Researcher: The target is a ferritin family protein from Anaerosolibacter sp., possibly a single domain of it: MKGNFDASKLLQTLILLEQTGYSFYLEIASQMEDSKAKNLFVKLAQDEQKHEQIYTDLLTNLQKNQSTEVDVEDAEYLELLISTNFFVTNPEEIEKAKKSYAKEDALAIAEQLERDTIIFLYELMQLNVDLDVKEIQFALAEEKRHLKSILQREFESAIPLLGL

The starting design is a 90-residue minibinder: MSFEELEEALRAVYRMKYTARRMLVDLEDLDDEIEFFIKYFLPGLSEEDKEEILDSFRAKQNEAAKPVEAFLKELRDLDEEIRRLKRRAR

Modelled complex:
């Protein structure tokens, strides 16, 4: 019998996404000419380290309490969602994308990374497991602020394109 | 329906769950986009006019989100029913 999916695998996936985001935001920052934009992405990278620690602490507490099992319905859905996730299944392509040096591609990848993190957090919150919901809600609010910051940067870039 | 057909039906339900969740995230993005639009394209509006526009769009976003949230709940029920049928097919 294949191993059972549990809530700890979802938390391990979130930790991986935060580690990916950390290195990706630092690479984006290194490519920025504008100091305001550079500082934004350095801050996002620092936030990813904080969020990684939140998920690590949640994982440790979940494993101590042995409350990791999820309903079969949730387990099958989440296993499919994780096993088909681009960032989980393509580590070499992610490293390649960091080196491609196309700013627009990097921002699009960062958007997708934040959206996937938000989706995984919503799914984590729906699970009937013993997790600190306040910590998950805090992390979700933080990741939504990250996505908002990226969207604002993209919106600001579109203003010069319109020739106004 | 065969066990294998019900397995495929569950995978289709999973795809619909993902789609619905993504729609909710996209609706939240629209709230941010209208805020940025007002800030950068309509900076001369009074703060009262800006808040009135934002409140109107937030109300529309909330109304649009409700049927998607209801759809997610119905997908949960469908998942449970398909699993019930799958157990009977074994």
């Amino acid at each position: 019998m294949k191993g059972n999916f549990d809530a700890s695998k979802l938390l391990q996936t979130l930790i991986l996404l935060e580690q990916t985001g950390y290195s990706f935001y630092l690479e984006i920052a290194s490519q920025m000419e504008d100091s305001k934009a550079k500082n934004l992405f350095v801050k996002l990278a620092q936030d990813e380290q904080k969020h990684e620690q939140i998920y690590t602490d949640l994982l440790t507490n979940l494993q101590k309490n042995q409350s990791t099992e999820v309903d079969v319905e949730d387990a099958e859905y989440l296993e499919l969602l994780i096993s088909t996730n681009f960032f989980v299944t393509n580590p070499e392509e992610i490293e390649k994308a960091k080196k491609s040096y196309a700013k627009e591609d990097a921002l699009a990848i960062a958007e997708q990374l934040e959206r996937d993190t938000i989706i995984f957090l919503y799914e984590l919150m729906q699970l009937n497991v013993d997790l600190d919901v306040k910590e998950i809600q805090f992390a979700l609010a933080e990741e939504k602020r990250h996505l908002k910051s990226i969207l604002q940067r993209e919106f600001e870039s579109a203003i010069p394109l319109l020739g106004l | 329906m065969s066990f294998e057909e019900l397995e495929e039906a569950l995978r289709a339900v999973y795809r619909m769950k993902y789609t619905a969740r993504r729609m909710l995230v996209d609706l939240e993005d629209l709230d941010d986009e209208i805020e940025f639009f007002i800030k950068y394209f309509l900076p001369g509006l009074s703060e009262e006019d800006k808040e009135e526009i934002l409140d109107s769009f937030r109300a529309k976003q909330n109304e649009a989100a409700k049927p998607v949230e209801a759809f997610l709940k119905e997908l949960r029920d469908l998942d449970e029913e398909i699993r019930r049928l799958k157990r009977r097919a074994r």

Where do they meet?

Modeller: The binder's first helix lies across a helical surface, running from target E76 and Y77, past R115, I119 and Y122, to K148, L151 and F155. Its second helix reaches target E73 and E76. All structures and binding effects here are model predictions, and experiments might disagree. Each step mutates the best binder so far, the parent.

Researcher: What consequence does E28D/R83K have for binding?

Modeller: Predicted binding weakens. In the parent, E28 on the first helix bonds with target Y122 and K144, and R83 on the second forms a salt bridge with target E76. Shorter side chains may not reach these partners, but the variant has no reliable pose to check. The parent stays.

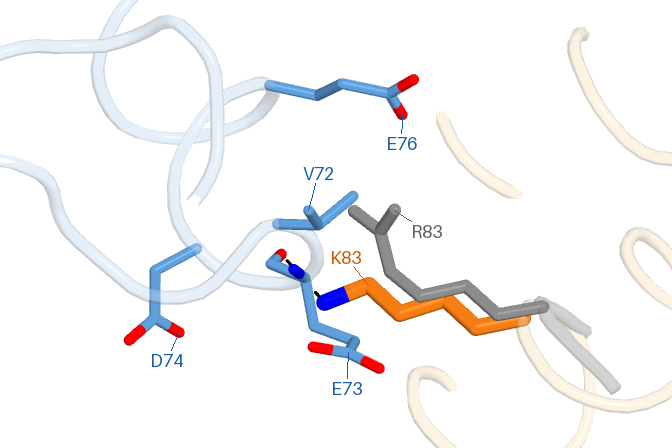
R83K near target E73 and E76, with the old side chain gray, the new one orange and target residues blue. Dashes in these pictures mark polar contacts in a single prediction; the description keeps to bonds found in a majority of the models.

Researcher: Will Y14R/R22E/D26E let the binder engage more strongly?

Modeller: No, far less strongly, by prediction, so we discard it. In the parent, Y14 hydrogen-bonds to target E76 and rests on Y77, R22 lies against target I119 near the like-charged R115, and D26 grazes that arginine. The variant cannot be placed confidently, leaving the cause open.

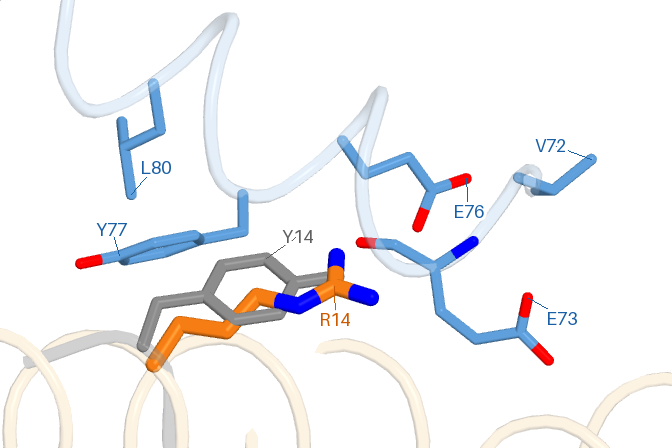
Y14R laid onto the earlier design's pose, near target E76, Y77 and L80.

Researcher: Explain briefly how R11M/R22E/R83S changes binding.

Modeller: It sharply erodes predicted binding and is dropped. R11 only brushes target L80, but serine cannot keep R83's salt bridge to target E76. R22E recurs, so an acid may be unwelcome there despite target R115 nearby. With three mutations and an uncertain pose, that is only a suspicion.

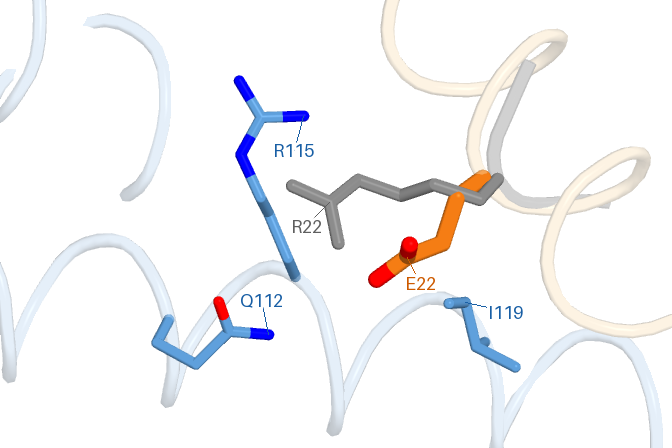
R22E beside target Q112, R115 and I119.

Researcher: What does R21W/D79Y do to binding?

Modeller: Computed binding becomes much weaker, and the parent stands. R21 lies on target I119 and Y122 and pairs with E123, while binder D79 hardly meets target E73. Tryptophan adds bulk and removes the pairing charge, a plausible cost, though no dependable pose confirms it.

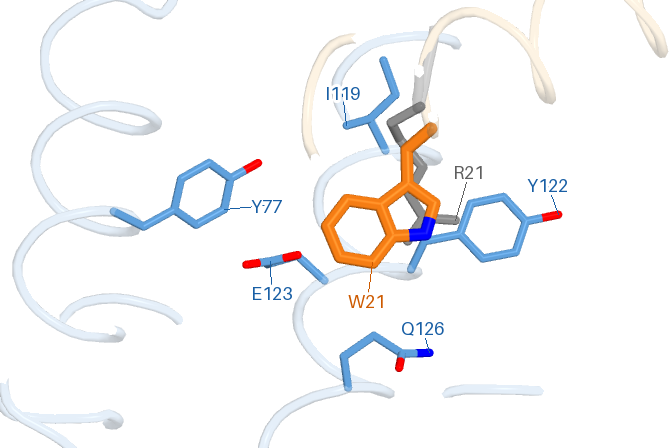
R21W among target I119, Y122, E123 and Q126.

Researcher: Will D29F strengthen the engagement?

Modeller: Yes, greatly, the model predicts. D29, midway along the first helix, paired with target R115 and touched L151. Phenylalanine nestles against target I118, K144, L147 and L151, while binder E33 takes over the bridge to R115. Covering this largely nonpolar patch probably outweighs the polar links lost from binder E35 and Y40. This becomes the parent.

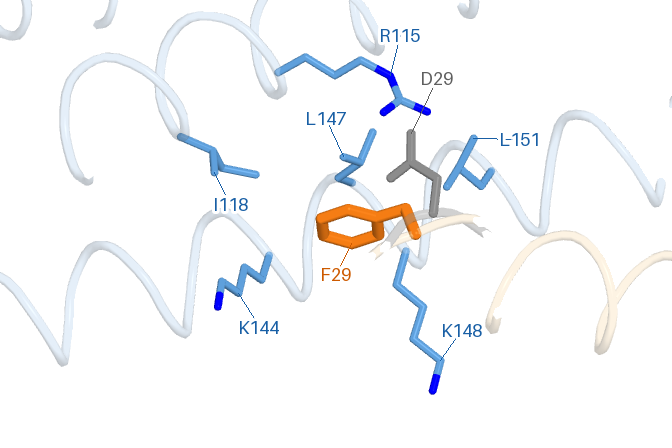
D29F among target R115, I118, K144, L147 and L151.

Researcher: How about F37H/Y40R?

Modeller: It erodes predicted binding. Both residues, late in the first helix, lay on target F155, and Y40 also contacted target E156 and I159 and hydrogen-bonded to Q152. Their more polar replacements only skim the surface, suggesting this region prefers broad aromatic packing. We keep neither.

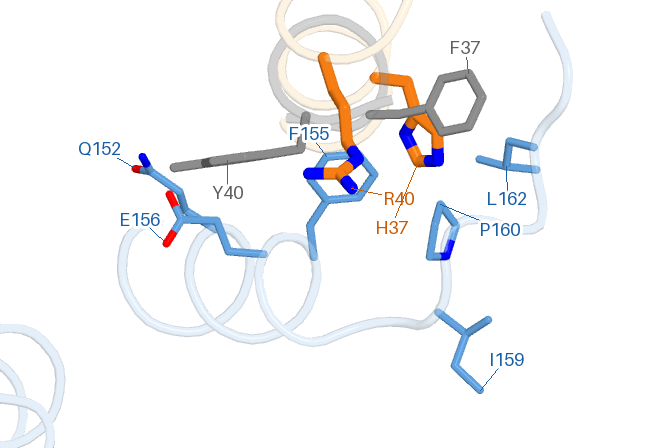
Y40R and F37H near target Q152, F155, E156 and I159.

Researcher: What follows from Y14F/F29A/F41I?

Modeller: Binding is expected to weaken, so the parent remains. F14 still lies on target Y77, and I41 trades target A158, I159 and P160 for F155 and L164. Alanine scarcely reaches the patch F29 covered, and binder E33 loses its bridge to target R115. The missing ring at 29 is a likely cause, though not isolated here.

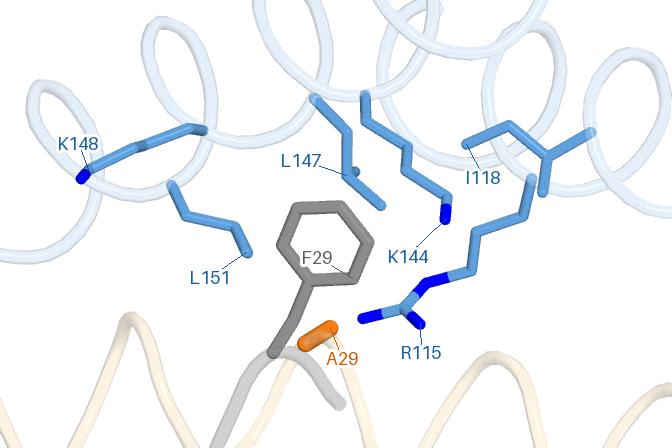
F29A facing target I118, K144, L147 and L151.

Researcher: Will K17R let the binder hold more strongly?

Modeller: No, less strongly in the prediction. K17 grazed target Y77 and E123, whereas arginine lies against Y77 and pairs with target D74. Binder R90 loses its bridge to target E73, but the contacts do not clearly explain the decline. The parent is unchanged.

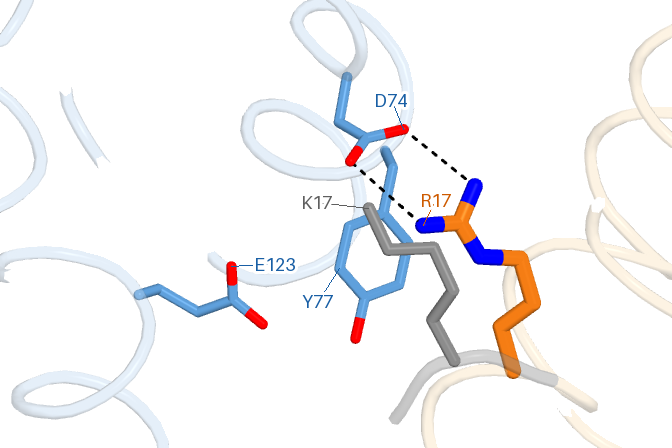
K17R near target D74, Y77 and E123.

Researcher: How does D49E affect binding?

Modeller: It leaves predicted binding about as is. This second-helix position has no lasting target contact with either acid, so the extra length probably matters little. D49 stays.

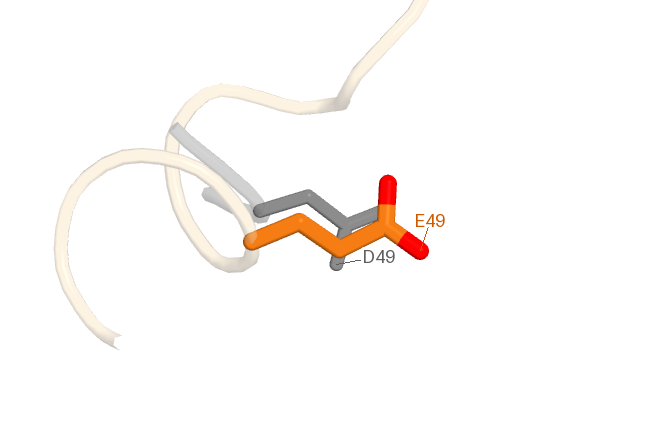
D49E, with no target residue close enough to be drawn.

Researcher: What is the consequence of Y18R/D32W?

Modeller: Modelled binding becomes stronger. Y18 touched target L81 and I119 and hydrogen-bonded to D116; arginine lies along L80 and L81 and bonds to T84. Binder R22 now pairs with target D116. D32 paired with target K148, whereas tryptophan spreads over target K144, L147, K148 and L151, plausibly extending the nonpolar cover beside F29. The credit cannot be divided, and both are carried forward.

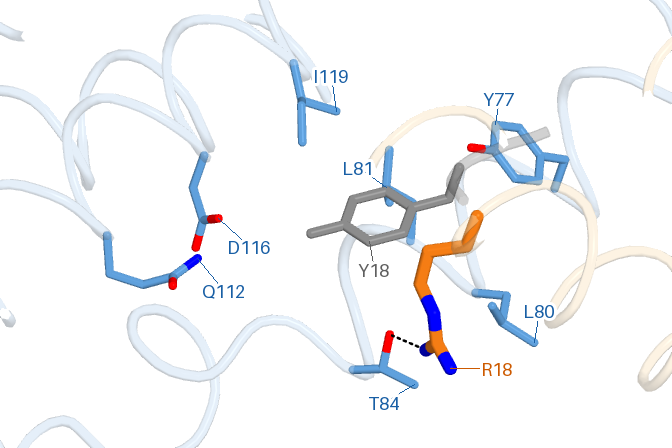
Y18R near target L80, L81, T84 and D116.

Researcher: Will Y14H/K17R/L24Q tighten the engagement?

Modeller: Yes, it is predicted to. H14 stays on target E76 and Y77 but loses tyrosine's hydrogen bond and its contact with L80. R17 rests on target Y77, as lysine did, and Q24 brushes target Y122, where leucine made no stable contact. Binder R21 regains target I119 and Y122, and V25 meets target I118, so the helix may sit better. K17R alone lowered predicted binding earlier, so its role is unclear. All three enter the parent.

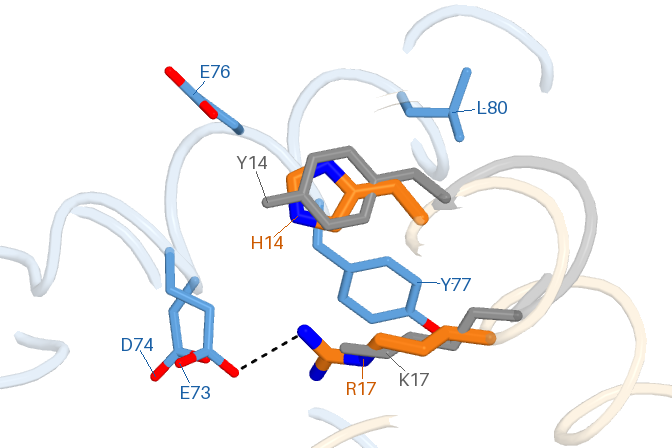
Y14H and K17R near target D74, E76 and Y77.

Researcher: Explain what E33A/E52R/I53L does.

Modeller: It erodes computed binding and is set aside. E33 paired with target R115 and lay against L151 and F155, though near the like-charged E111. Alanine retains only F155. Positions 52 and 53, on the second helix, stay clear of the target, making position 33 the likelier cause.

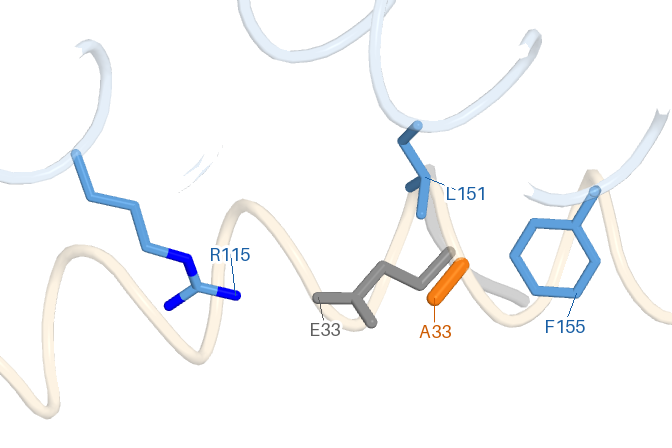
E33A near target R115, L151 and F155.

Researcher: What happens to binding with H14K/R18Y?

Modeller: It weakens in the prediction. K14 keeps histidine's contacts and adds a salt bridge to target E73. Y18 retains target L81 but loses arginine's hydrogen bond to T84. That loss may outweigh the new bridge, though the two are not separated. H14 and R18 stay.

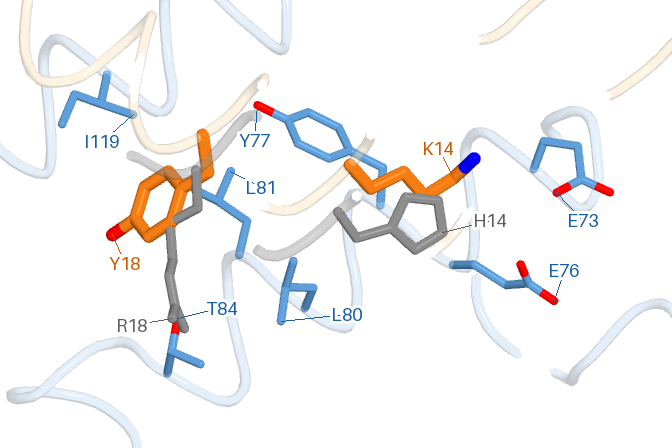
H14K and R18Y near target E73, Y77, L81 and T84.

Researcher: Will E33A/E74D make it engage more strongly?

Modeller: No, it is expected to engage less strongly. Binder position 74 has no persistent contact either way. A33 again keeps target F155 while losing R115 and L151, and binder F29 slips off target I118 and K144. Suspicion falls on position 33, and we keep the parent.

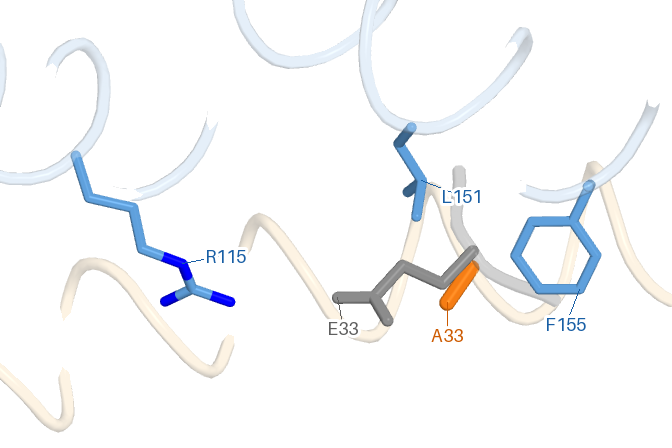
E33A beside target R115, L151 and F155.

Researcher: How does E33A alone change binding?

Modeller: It lowers predicted binding, which isolates the effect. Here alanine holds no consistent contact, and binder R22 loses its bridge to target D116. Glutamate's pairing with target R115 and its packing apparently outweigh any repulsion from target E111. E33 stays.

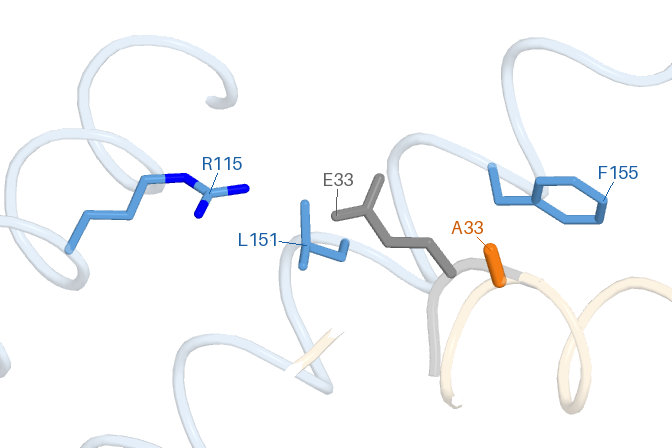
E33A on its own, with target R115, L151 and F155.

Researcher: What consequence does R17E/R18Y/R22E have?

Modeller: Predicted binding becomes far weaker, and we discard it. E17 and E22 only graze target Y77 and I119, where the arginines packed, and the bridge to target D116 disappears. Y18 touches target Y77, L81 and I119 but loses the bond to T84. Swapping three positive charges for two acids and a tyrosine probably suits this acidic stretch poorly.

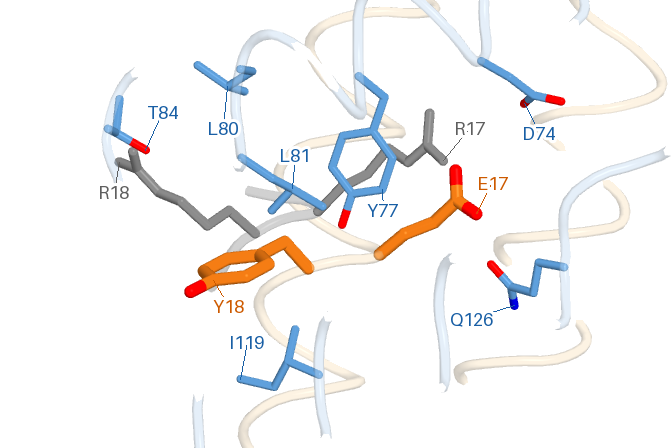
R18Y and R17E near target D74, Y77, L81 and T84.

Researcher: Will Y40N let it engage more strongly?

Modeller: No, less strongly, according to the model. Tyrosine hydrogen-bonded to target Q152 and covered F155, E156 and I159; asparagine just brushes F155. It can form hydrogen bonds too, but seems to lack the ring's reach and surface. Y40 stays.

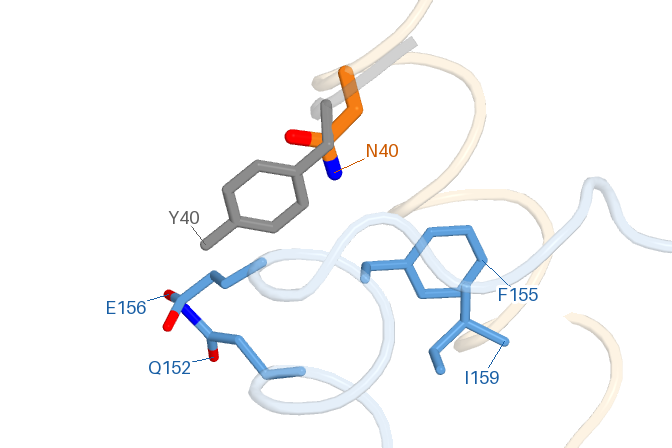
Y40N near target Q152, F155, E156 and I159.

Researcher: Briefly, how does K39V/E80D change binding?

Modeller: It leaves predicted binding about the same. K39 hardly touched target Q152, and binder E80 sat near the like-charged target E73. Neither replacement keeps a contact, so both positions look peripheral. The parent stands.

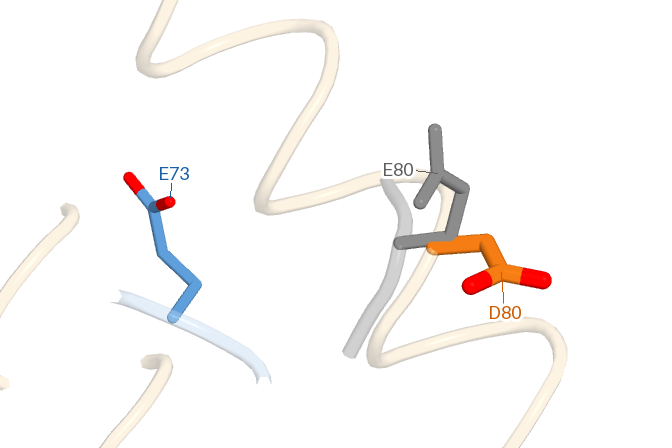
E80D near target E73.

Researcher: Which design comes out best overall?

Modeller: The one carrying Y14H/K17R/Y18R/L24Q/D29F/D32W, with a confidently modelled interface and far stronger predicted binding than the start: MSFEELEEALRAVHRMRRTARRMQVDLEFLDWEIEFFIKYFLPGLSEEDKEEILDSFRAKQNEAAKPVEAFLKELRDLDEEIRRLKRRAR

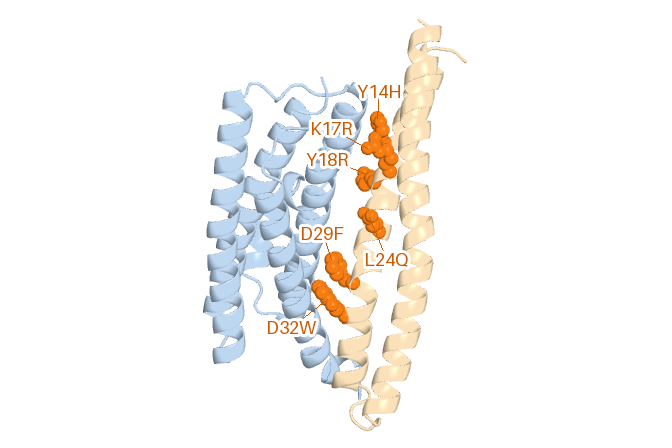
The final complex, target pale blue and binder pale orange, with side chains that differ from the start as orange spheres.

Researcher: What does this target want from a binder?

Modeller: The predictions favor one long helix with aromatic and charged zones. The clearest gain is phenylalanine at 29, against target I118, L147 and the stem of K144, with W32 alongside reaching K148 and L151. Binder F36, F37, Y40 and F41 surround target F155, and Y40 also bonds to Q152.

Charges should complement their neighbours: binder E33 with target R115, E28 with target K144, and R21 and R22 with target E123 and D116. Binder H14, R17 and R18 suit the stretch from target E76 to T84, though their gains came only in combinations.

The predictions disfavor alanine at 33 and asparagine or arginine at 40, the latter tried only in a pair. Combined mutations also caution against shrinking 29 or putting an acid at 22. An added salt bridge does not assure a gain, and conservative changes away from the interface offer little.